A Nanobody Against a Mixed Polar and Hydrophobic Surface of a DUF1273 Protein

A surface that interleaves charged and hydrophobic side chains poses a difficult problem: covering its nonpolar patches also strips water from neighbouring charges, which then need new partners. The target, a bacterial DUF1273 family protein, presented such a site across helices, strands and loops. All structures were predicted, and effects on binding were judged from computed assessments of their interfaces, not measured.

Target sequence: MHEQELRQHRCCFTGHRPEKLNISEEQLCVRLGLEIDRAIEDGFTTFISGMAKGVDICAAELVLKRRVSDARLKLICALPYENFGLHWSASWTDRYVEVIRHADMVRCISREFSYSAYQRRNEWMVDHSGRVIAVYTGERGGTRNTIAYAKQQHIPCVMIMP

Starting nanobody sequence: EVQLVESGGGVVQPGGSLRLSCAASGFTSSFINMYWYRQAAGIERELIASIINNVYIKYVDSVKGRFTISRDNSENTMYLQMNSLRAEDTGLYYCAAKELELDSGPLEEQPIYWGQGTLVTVSS

Here is the predicted structure of the unmutated complex.
């Protein structure tokens, strides 16, 4: 139960919001599912999602689907602040709430909104993981920053480049 | 200390109603996720209803339209109104809660707090 040992079995996600991806959600889920399955094969049993719209929620849903038949799997949701996700469109908020309802753990980085909470959440996920699965197009933003931070911290990134 | 205290279980005929209560205390955050589970003999504990961020209510299909979660104005007391009860609703009913933790503590050990359970028996 040493944190360094536990960390070696945790995998987190980073990726662009839906409007920045040039592939369908179906295609995204196929690619994410393959990398999730590879991580499970490699001994990763705990998955951390930042719960943003797009990649984060899709990945969380895929982990929960696999957990139905693999009780070793755990989902941790890392929220930047307590009210995150509750003011989105009804369809995204419904997906968000359904994931939160079934997650093994929920963590909040801040009580209240702040712009820095997003970056702190992203770094927190990398700091508690031994692998990052990234869906990355090369564009600037939070995903690029998270990949750069993971490299700085010597955490392997598995890249999905749609 | 975090405590959850259920009450309101009992014996009822099919088609009857019961109201369960869950009084929660000792939490450090005003935002907690609260849940009702039930456990029939020989079956694993089943999630049946939830309140997410004190706002969003979800039910499993088997209880939709028959069970209603509500909340006391005094906060931290959750109710489950159970109507049109059926024999398959028989079991131990547990209140559970997860606190939204602020950036601390071991990740694999987020506590889920359980009440002691209250027995509901629906018998003809």
């Amino acid at each position: 139960m040493h944190e360094q040992e536990l960390r070696q079995h945790r995998c987190c996600f980073t990726g662009h919001r839906p409007e920045k991806l040039n592939i369908s959600e179906e295609q995204l889920c196929v690619r994410l599912g393959l990398e999730i399955d590879r991580a499970i094969e490699d001994g990763f049993t705990t998955f951390i999602s930042g719960m943003a719209k797009g990649v984060d929620i899709c990945a969380a849903e895929l982990v929960l689907k696999r957990r139905v038949s693999d009780a070793r799997l755990k989902l941790i949701c890392a929220l930047p602040y307590e009210n995150f996700g509750l003011h989105w469109s009804a369809s995204w908020t419904d997906r968000y709430v359904e994931v939160i309802r079934h997650a093994d753990m929920v963590r909040c980085i801040s009580r209240e909104f702040s712009y820095s909470a997003y970056q702190r959440r992203n770094e927190w996920m990398v700091d508690h993981s031994g692998r990052v699965i990234a869906v990355y197009t090369g564009e600037r933003g939070g995903t690029r920053n998270t990949i750069a931070y993971a490299k700085q911290q010597h955490i392997p990134c598995v890249m999905i480049m749609p | 200390e975090v405590q959850l205290v259920e009450s309101g279980g009992g014996v009822v005929q099919p088609g009857g109603s019961l109201r369960l209560s869950c009084a929660a205390s000792g939490f450090t955050s005003s935002f907690i996720n609260m849940y009702w589970y039930r456990q029939a003999a020989g079956i694993e504990r089943e999630l049946i209803a939830s309140i997410i961020n004190n706002v969003y209510i979800k039910y499993v299909d088997s209880v939709k339209g028959r069970f209603t979660i509500s909340r006391d104005n005094s906060e931290n007391t959750m109710y489950l109104q159970m109507n049109s009860l059926r024999a398959e609703d028989t079991g131990l009913y547990y209140c559970a809660a997860k606190e939204l933790e602020l950036d601390s503590g071991p990740l694999e050990e987020q506590p889920i707090y359980w009440g002691q359970g209250t027995l509901v028996t629906v018998s003809s």

Residues are numbered sequentially along each chain, not by an antibody scheme. Each mutant was made from the best nanobody so far, termed the working design.

1. Asn53Thr, Asp103Trp and Gly105Trp were combined. Asn53 in CDR2 had hydrogen-bonded to the backbone of target Glu82, while the two CDR3 residues had no steady partner. The prediction was that binding went down. No reliable pose emerged, possibly because two bulky indoles were hard to accommodate, and the starting design was retained.

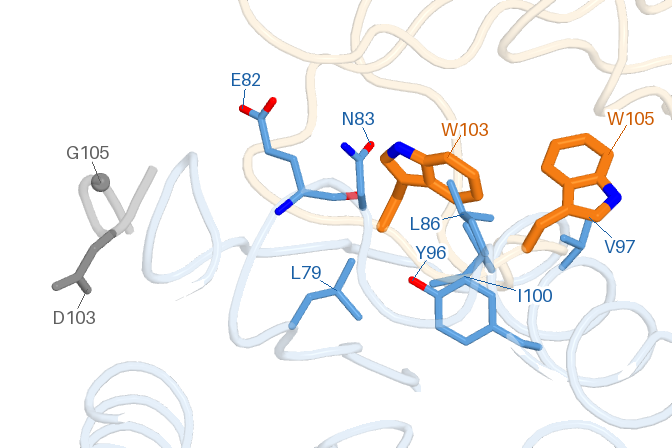
Asp103Trp and Gly105Trp overlaid on the earlier pose, with old side chains gray, new ones orange and target residues, including Glu82, Leu86 and Val97, blue. Dashes in these pictures mark polar contacts in a single prediction; a bond that most other predictions lack is treated as absent in the text.

2. Ser29Asn altered a CDR1 residue with no consistent target contact. The computed result was that binding deteriorated. The nanobody could not be placed with confidence, and the contacts offered no explanation.

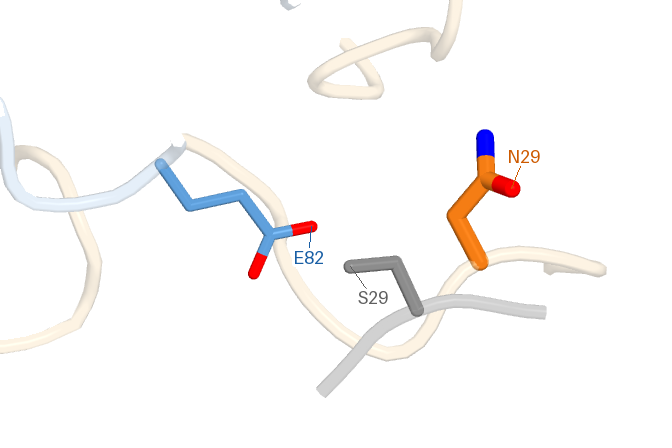
Ser29Asn, shown with target Glu82.

3. Asn33Asp, Ile52Thr and Tyr56Leu came next. Asn33 in CDR1 had grazed target Ile100; in CDR2, Ile52 had rested on target Ile100 and Arg101, and Tyr56 on Leu86, Thr93 and Val97, also hydrogen-bonding to the Leu86 backbone. In the model, these mutations appeared to leave the nanobody worse at binding. Its pose was uncertain, perhaps because CDR2 had lost hydrophobic surface.

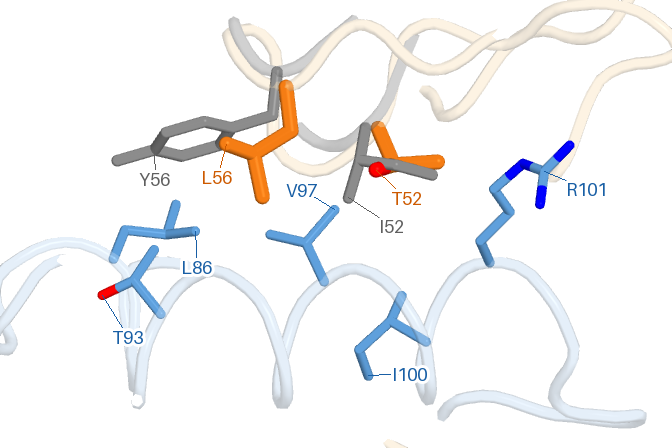
Tyr56Leu and Ile52Thr overlaid on the earlier pose, with target Leu86, Val97, Ile100 and Arg101.

4. Glu101Leu and Leu102Phe replaced CDR3 residues that had only brushed target Arg107 and Cys108, respectively. Modelled in complex, this mutant was seemingly a stronger binder, and it became the working design. Leu101 lay against target Arg107 and formed a backbone hydrogen bond with Cys108, while Phe102 contacted target Glu82, Cys108, Ser110 and Arg111. Binder Lys58 gained a salt bridge to target Asp94, although Leu47 left target Arg101. Closer packing and backbone pairing along the strand probably outweighed such losses.

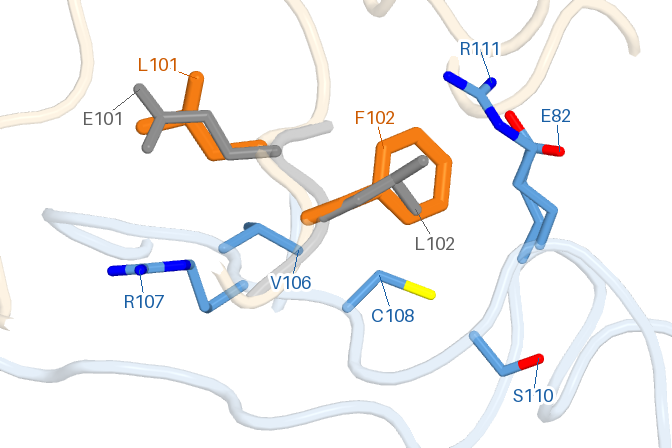
Glu101Leu and Leu102Phe, with target Glu82, Arg107, Cys108 and Arg111.

5. Thr28Glu and Phe31Arg in CDR1 accompanied Ile52Pro. Thr28 had scarcely reached target Arg111, Phe31 had lain against target Glu82, and Ile52 against target Val97, Ile100 and Arg101. All told, the mutant was predicted to bind far more strongly, and all three mutations were kept. Arg31 added a salt bridge to Glu82, Pro52 touched only Val97, and Glu28 had no steady partner. Binder Tyr35, Tyr37 and Leu47 engaged target Arg101. The charge pair and these added contacts plausibly helped, but no mutation was isolated.

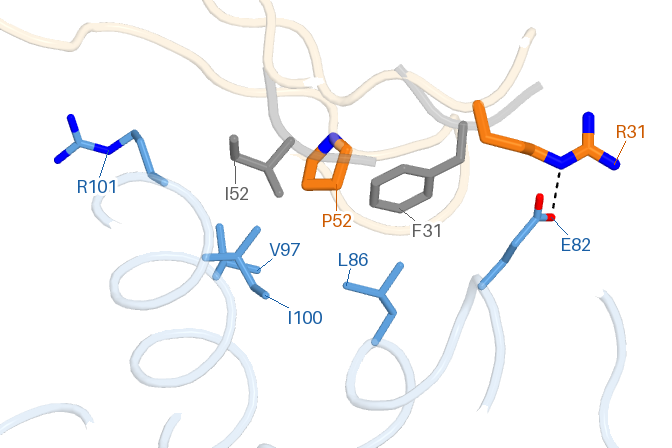
Ile52Pro and Phe31Arg, with target Glu82, Val97, Ile100 and Arg101.

6. Ser104Gly removed a CDR3 side chain that had made no lasting target contact. Relative to the working design, predicted binding deteriorated sharply, and the mutant was set aside. No dependable pose was obtained. Glycine may have loosened the loop in this particular background, but the contacts did not account for the result.

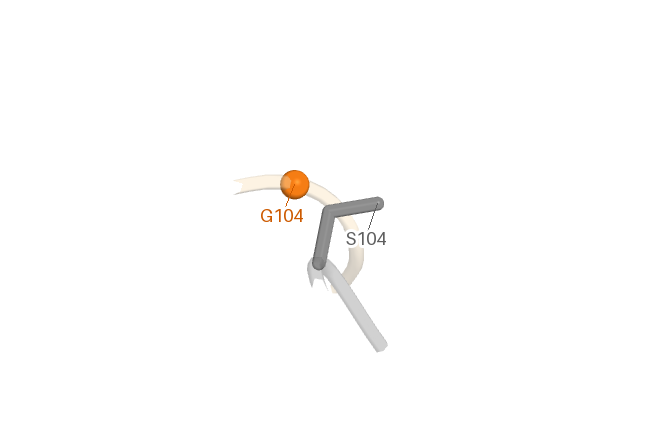
Ser104Gly, with no target residue near enough to be drawn.

7. Asn53Phe was paired with Glu99Asp in CDR3. Asn53 by then hydrogen-bonded to target Asn83, and Glu99 had marginal contact with target Val106. The prediction put binding far down, with no credible pose. A phenyl ring cannot reproduce an amide's hydrogen bonds, which may have contributed.

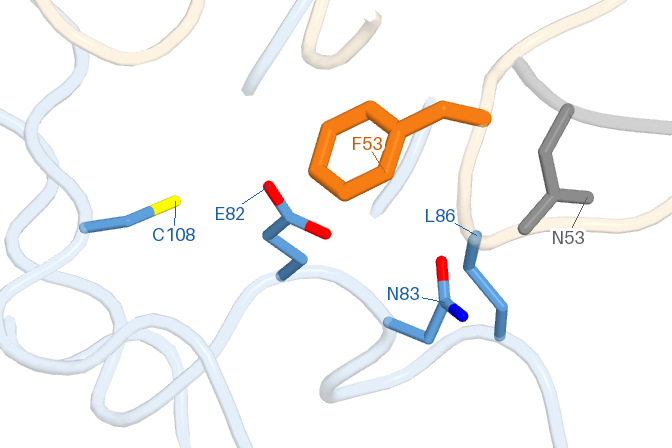
Asn53Phe overlaid on the earlier pose, with target Glu82, Asn83 and Leu86.

8. Lys58Arg in CDR2 was combined with Ser104Gly and Gln110Thr in CDR3. Lys58 had formed a salt bridge with target Asp94, Ser104 lacked a partner, and Gln110 had paired its backbone with that of target Asp104. The computed result was that binding improved, and this became the working design. Arg58 and Thr110 preserved those bonds, and Thr110 added one to the backbone of target Val106. Binder Asp103 now hydrogen-bonded to target Cys108 and Trp124 and touched Ile109. Fuller pairing along the strand was the likely benefit. Gly104 remained without a partner, its effect apparently depending on the accompanying mutations.

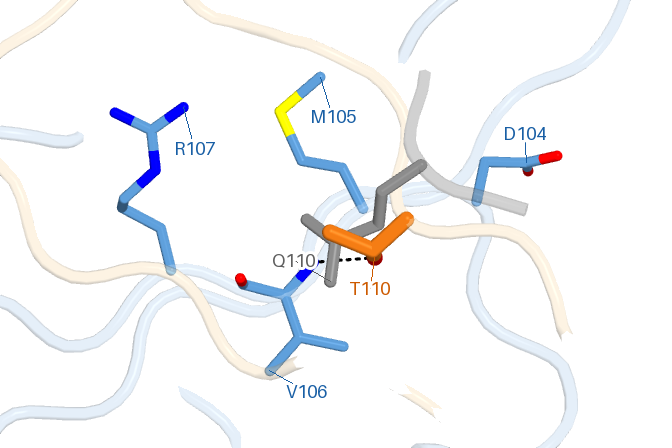
Gln110Thr, with target Asp104, Met105, Val106 and Arg107.

9. Arg58Gly, Pro106Asp and Leu107Trp were introduced together. Arg58 had paired with target Asp94; in CDR3, the Pro106 backbone had bonded to target Arg107, and Leu107 had covered target Met105, Arg107, Trp124 and His128. In the model, the nanobody appeared far worse at binding and had no well-defined pose. The lost charge, released proline constraint or added bulk could each have been responsible.

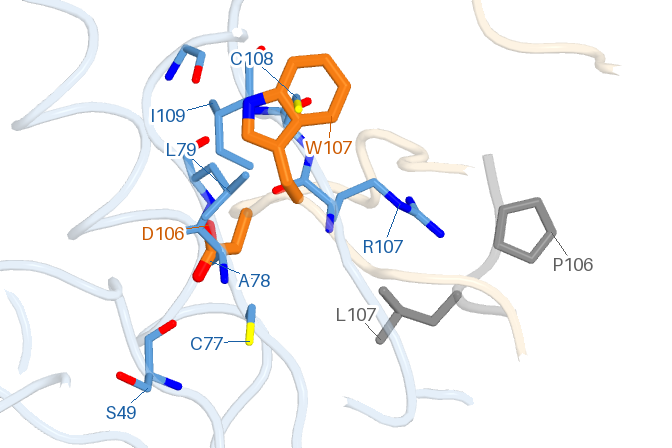
Leu107Trp and Pro106Asp overlaid on the earlier pose, with target Leu79, Arg107, Cys108 and Ile109.

10. Pro52Ile restored the original residue where proline had touched target Val97. The modelled mutant was seemingly a stronger binder and was carried forward. Ile52 reached target Leu86 as well as Val97, suggesting that its branched side chain covered this hydrophobic patch better. The gain in mutant 5 therefore probably came from its CDR1 mutations.

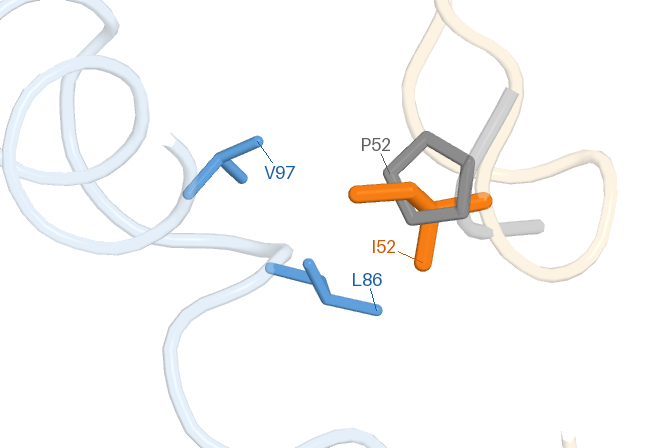
Pro52Ile, with target Leu86 and Val97.

11. Tyr35Glu in CDR1 was combined with Asp103Met and Gly105Asp. Tyr35 had rested on target Arg101, Asp103 had engaged target Cys108, Ile109 and Trp124, and the Gly105 backbone had bonded to target Arg107. All told, the mutant was predicted to bind far more weakly. Glu35 formed a salt bridge with Arg101 and Met103 packed broadly, but the hydrogen bond to Trp124 disappeared and Asp105 barely reached Arg107. Binder Arg58 also switched from target Asp94 to Glu98. The new contacts apparently could not replace the displaced polar ones.

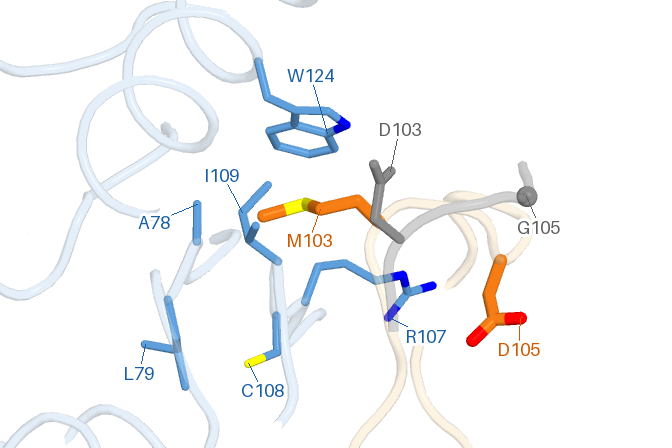
Asp103Met and Gly105Asp, with target Arg107, Cys108, Ile109 and Trp124.

12. Val55Ser, Lys98Glu and Pro106Trp followed. Val55 in CDR2 had touched target Leu86, Lys98 in CDR3 had hydrogen-bonded to the backbone of target Ala103, and Pro106 to target Arg107. Relative to the working design, predicted binding deteriorated greatly, leaving the pose unresolved. One possible cause was that a carboxylate cannot donate a hydrogen bond as lysine does.

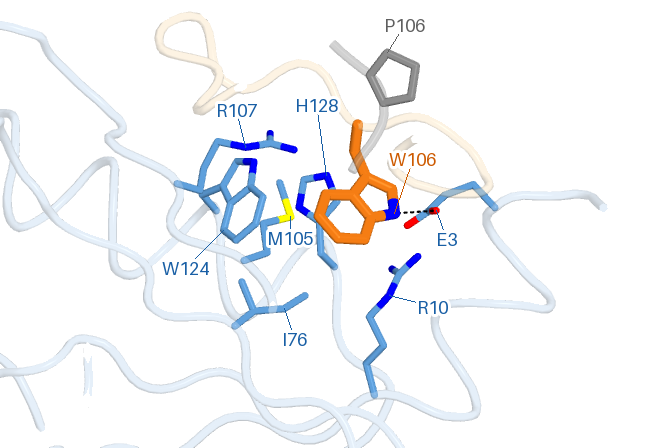
Pro106Trp, with target Met105, Arg107, Trp124 and His128.

13. Arg31Met and Val55Gly accompanied Pro111Tyr in CDR3. Arg31 had lain against target Glu82 and Val55 against target Leu86, whereas Pro111 had no regular partner. The prediction was that binding went far down. Met31 still touched Glu82 and Tyr111 reached target Met105, but Gly55 lost contact and the pose shifted. Framework residues Tyr37 and Leu47 released target Arg101, and Ile52 left Leu86. Losing the charge near Glu82 and the packing on Leu86 may have unsettled the orientation.

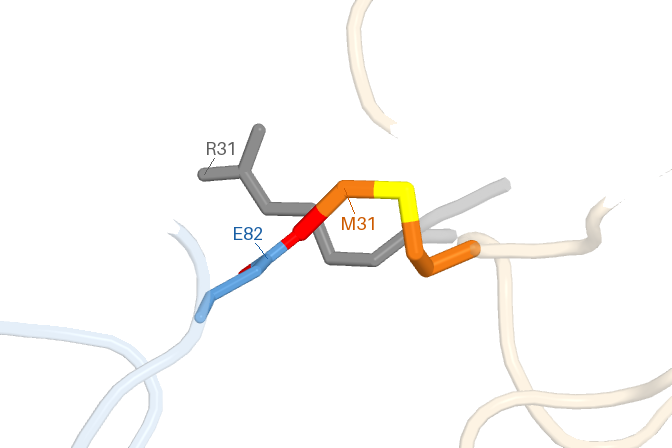
Arg31Met, with target Glu82.

14. Asn33Glu and Val55Ser changed residues that had, respectively, grazed target Ile100 and rested on target Leu86. The computed result was that binding deteriorated. Glu33 remained marginal to Ile100, and Ser55 made no steady contact. Serine was probably too small and polar to cover Leu86, although the added charge may also have mattered.

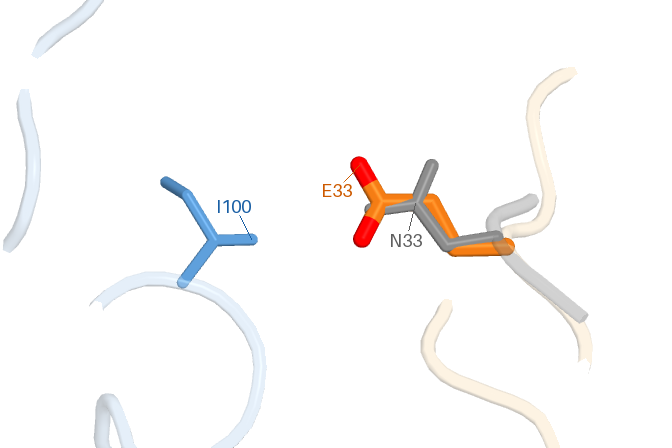
Asn33Glu, with target Ile100.

15. Tyr56His, Leu107Asp and Thr110Tyr were combined. Tyr56 had covered target Thr93, Asp94 and Val97, hydrogen-bonding to Asp94; Leu107 had touched target Met105 and Trp124; and Thr110 had bonded to the target backbone at Asp104 and Val106. In the model, the nanobody appeared much worse at binding. His56 and Tyr110 packed without those hydrogen bonds, while Asp107 paired with target Arg10 but approached the like charge of target Glu3. Binder Asp103 also lost its contacts, suggesting that strand pairing had been disrupted.

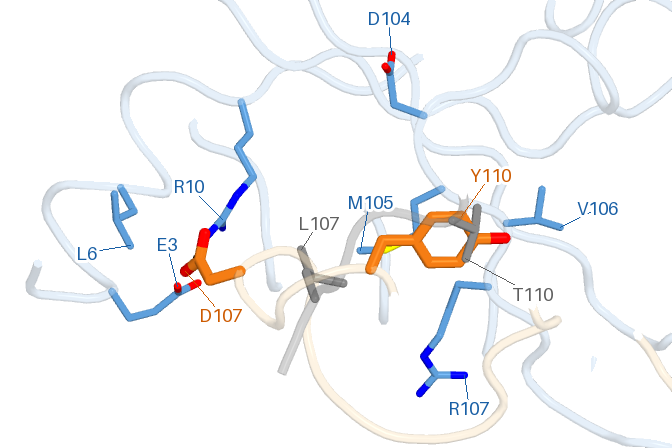
Leu107Asp and Thr110Tyr, with target Glu3, Arg10, Asp104 and Met105.

16. Arg58Lys exchanged the cation paired with target Asp94. Modelled in complex, the mutant was seemingly a far weaker binder. Lys58 formed salt bridges with target Asp94 and Glu98 and touched Val97 and Arg101, but the pose shifted. Binder Ser50 and Ile52 replaced Tyr37 and Leu47 at target Arg101, and Ile52 left target Leu86. Arginine's longer reach and planar guanidinium may have supported the earlier orientation.

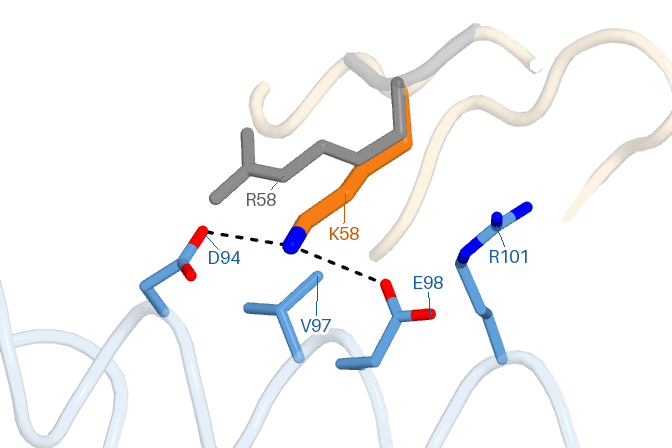
Arg58Lys, with the earlier binder overlaid on the mutant's pose, beside target Asp94, Val97, Glu98 and Arg101.

17. Arg58Asn, Leu107Thr and Glu109Asp were made together. Arg58 had paired with target Asp94, and Leu107 had contacted target Met105 and Trp124. Glu109 in CDR3 had formed a salt bridge with target Lys74 while lying beside Met105 and the like-charged Asp104. All told, the mutant was expected to bind far more weakly. No trustworthy pose remained; the shorter side chains may have failed to reach their partners.

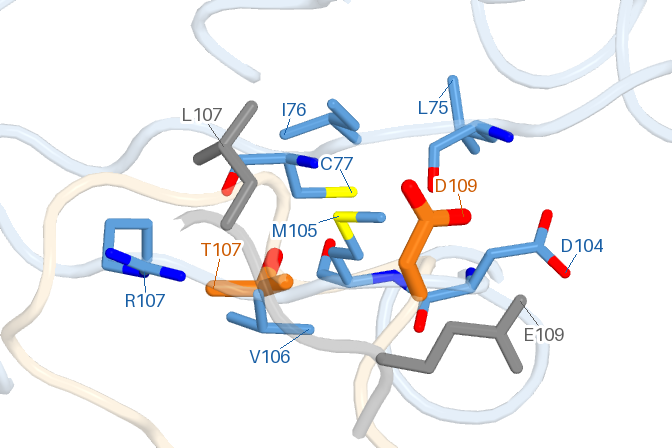
Leu107Thr and Glu109Asp overlaid on the earlier pose, with target Ile76, Asp104, Met105 and Arg107.

18. Arg31Lys altered the cation lying against target Glu82. Relative to the working design, predicted binding deteriorated severely. Lys31 still touched Glu82, but binder Ser50 and Ile52 again replaced Tyr37 and Leu47 at target Arg101, and Ile52 lost target Leu86. Positive charge alone seemed insufficient, although the local contacts did not explain the rearrangement.

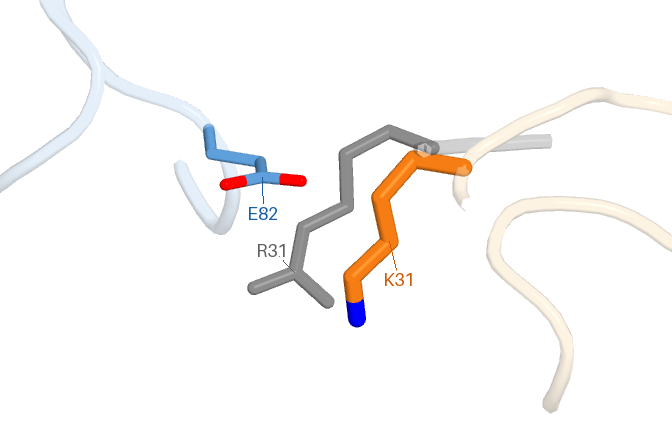
Arg31Lys, with target Glu82.

The best design overall was mutant 10, which carried Thr28Glu, Phe31Arg, Lys58Arg, Glu101Leu, Leu102Phe, Ser104Gly and Gln110Thr. It was predicted to bind far better than the starting nanobody, through a confidently modelled interface.

Final sequence: EVQLVESGGGVVQPGGSLRLSCAASGFESSRINMYWYRQAAGIERELIASIINNVYIRYVDSVKGRFTISRDNSENTMYLQMNSLRAEDTGLYYCAAKELLFDGGPLEETPIYWGQGTLVTVSS

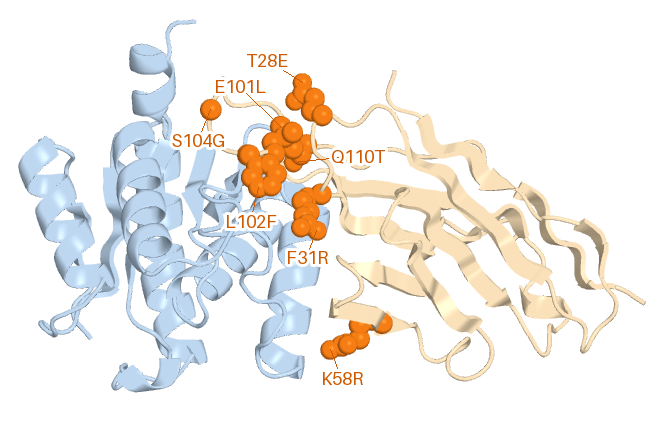
The final complex, with the target pale blue, the nanobody pale orange and side chains differing from the start as orange spheres.

The predictions favored a CDR3 that paired with the target backbone from Asp104 to Cys108, through binder Leu101, Asp103 and Thr110. Hydrophobic side chains supported this pairing: Leu100 and Phe102 around target Cys108, and Leu107 on target Met105 and Trp124. Small polar residues suited binder positions 103 and 110, although these CDR3 preferences came from combined mutations.

Elsewhere, the models favored aliphatic Ile52 and Val55 over target Leu86, hydrogen bonds from Asn53 and Tyr56 to target Asn83 and Asp94, and Tyr35, Tyr37 and Leu47 around target Arg101. Single mutations gave the clearest evidence, supporting isoleucine over proline at position 52 and arginine over lysine at 31 and 58, opposite target Glu82 and Asp94. The predictions disfavored mutants that shrank Val55, made position 107 polar, introduced tryptophan into CDR3, or traded established hydrogen bonds for extra packing or salt bridges.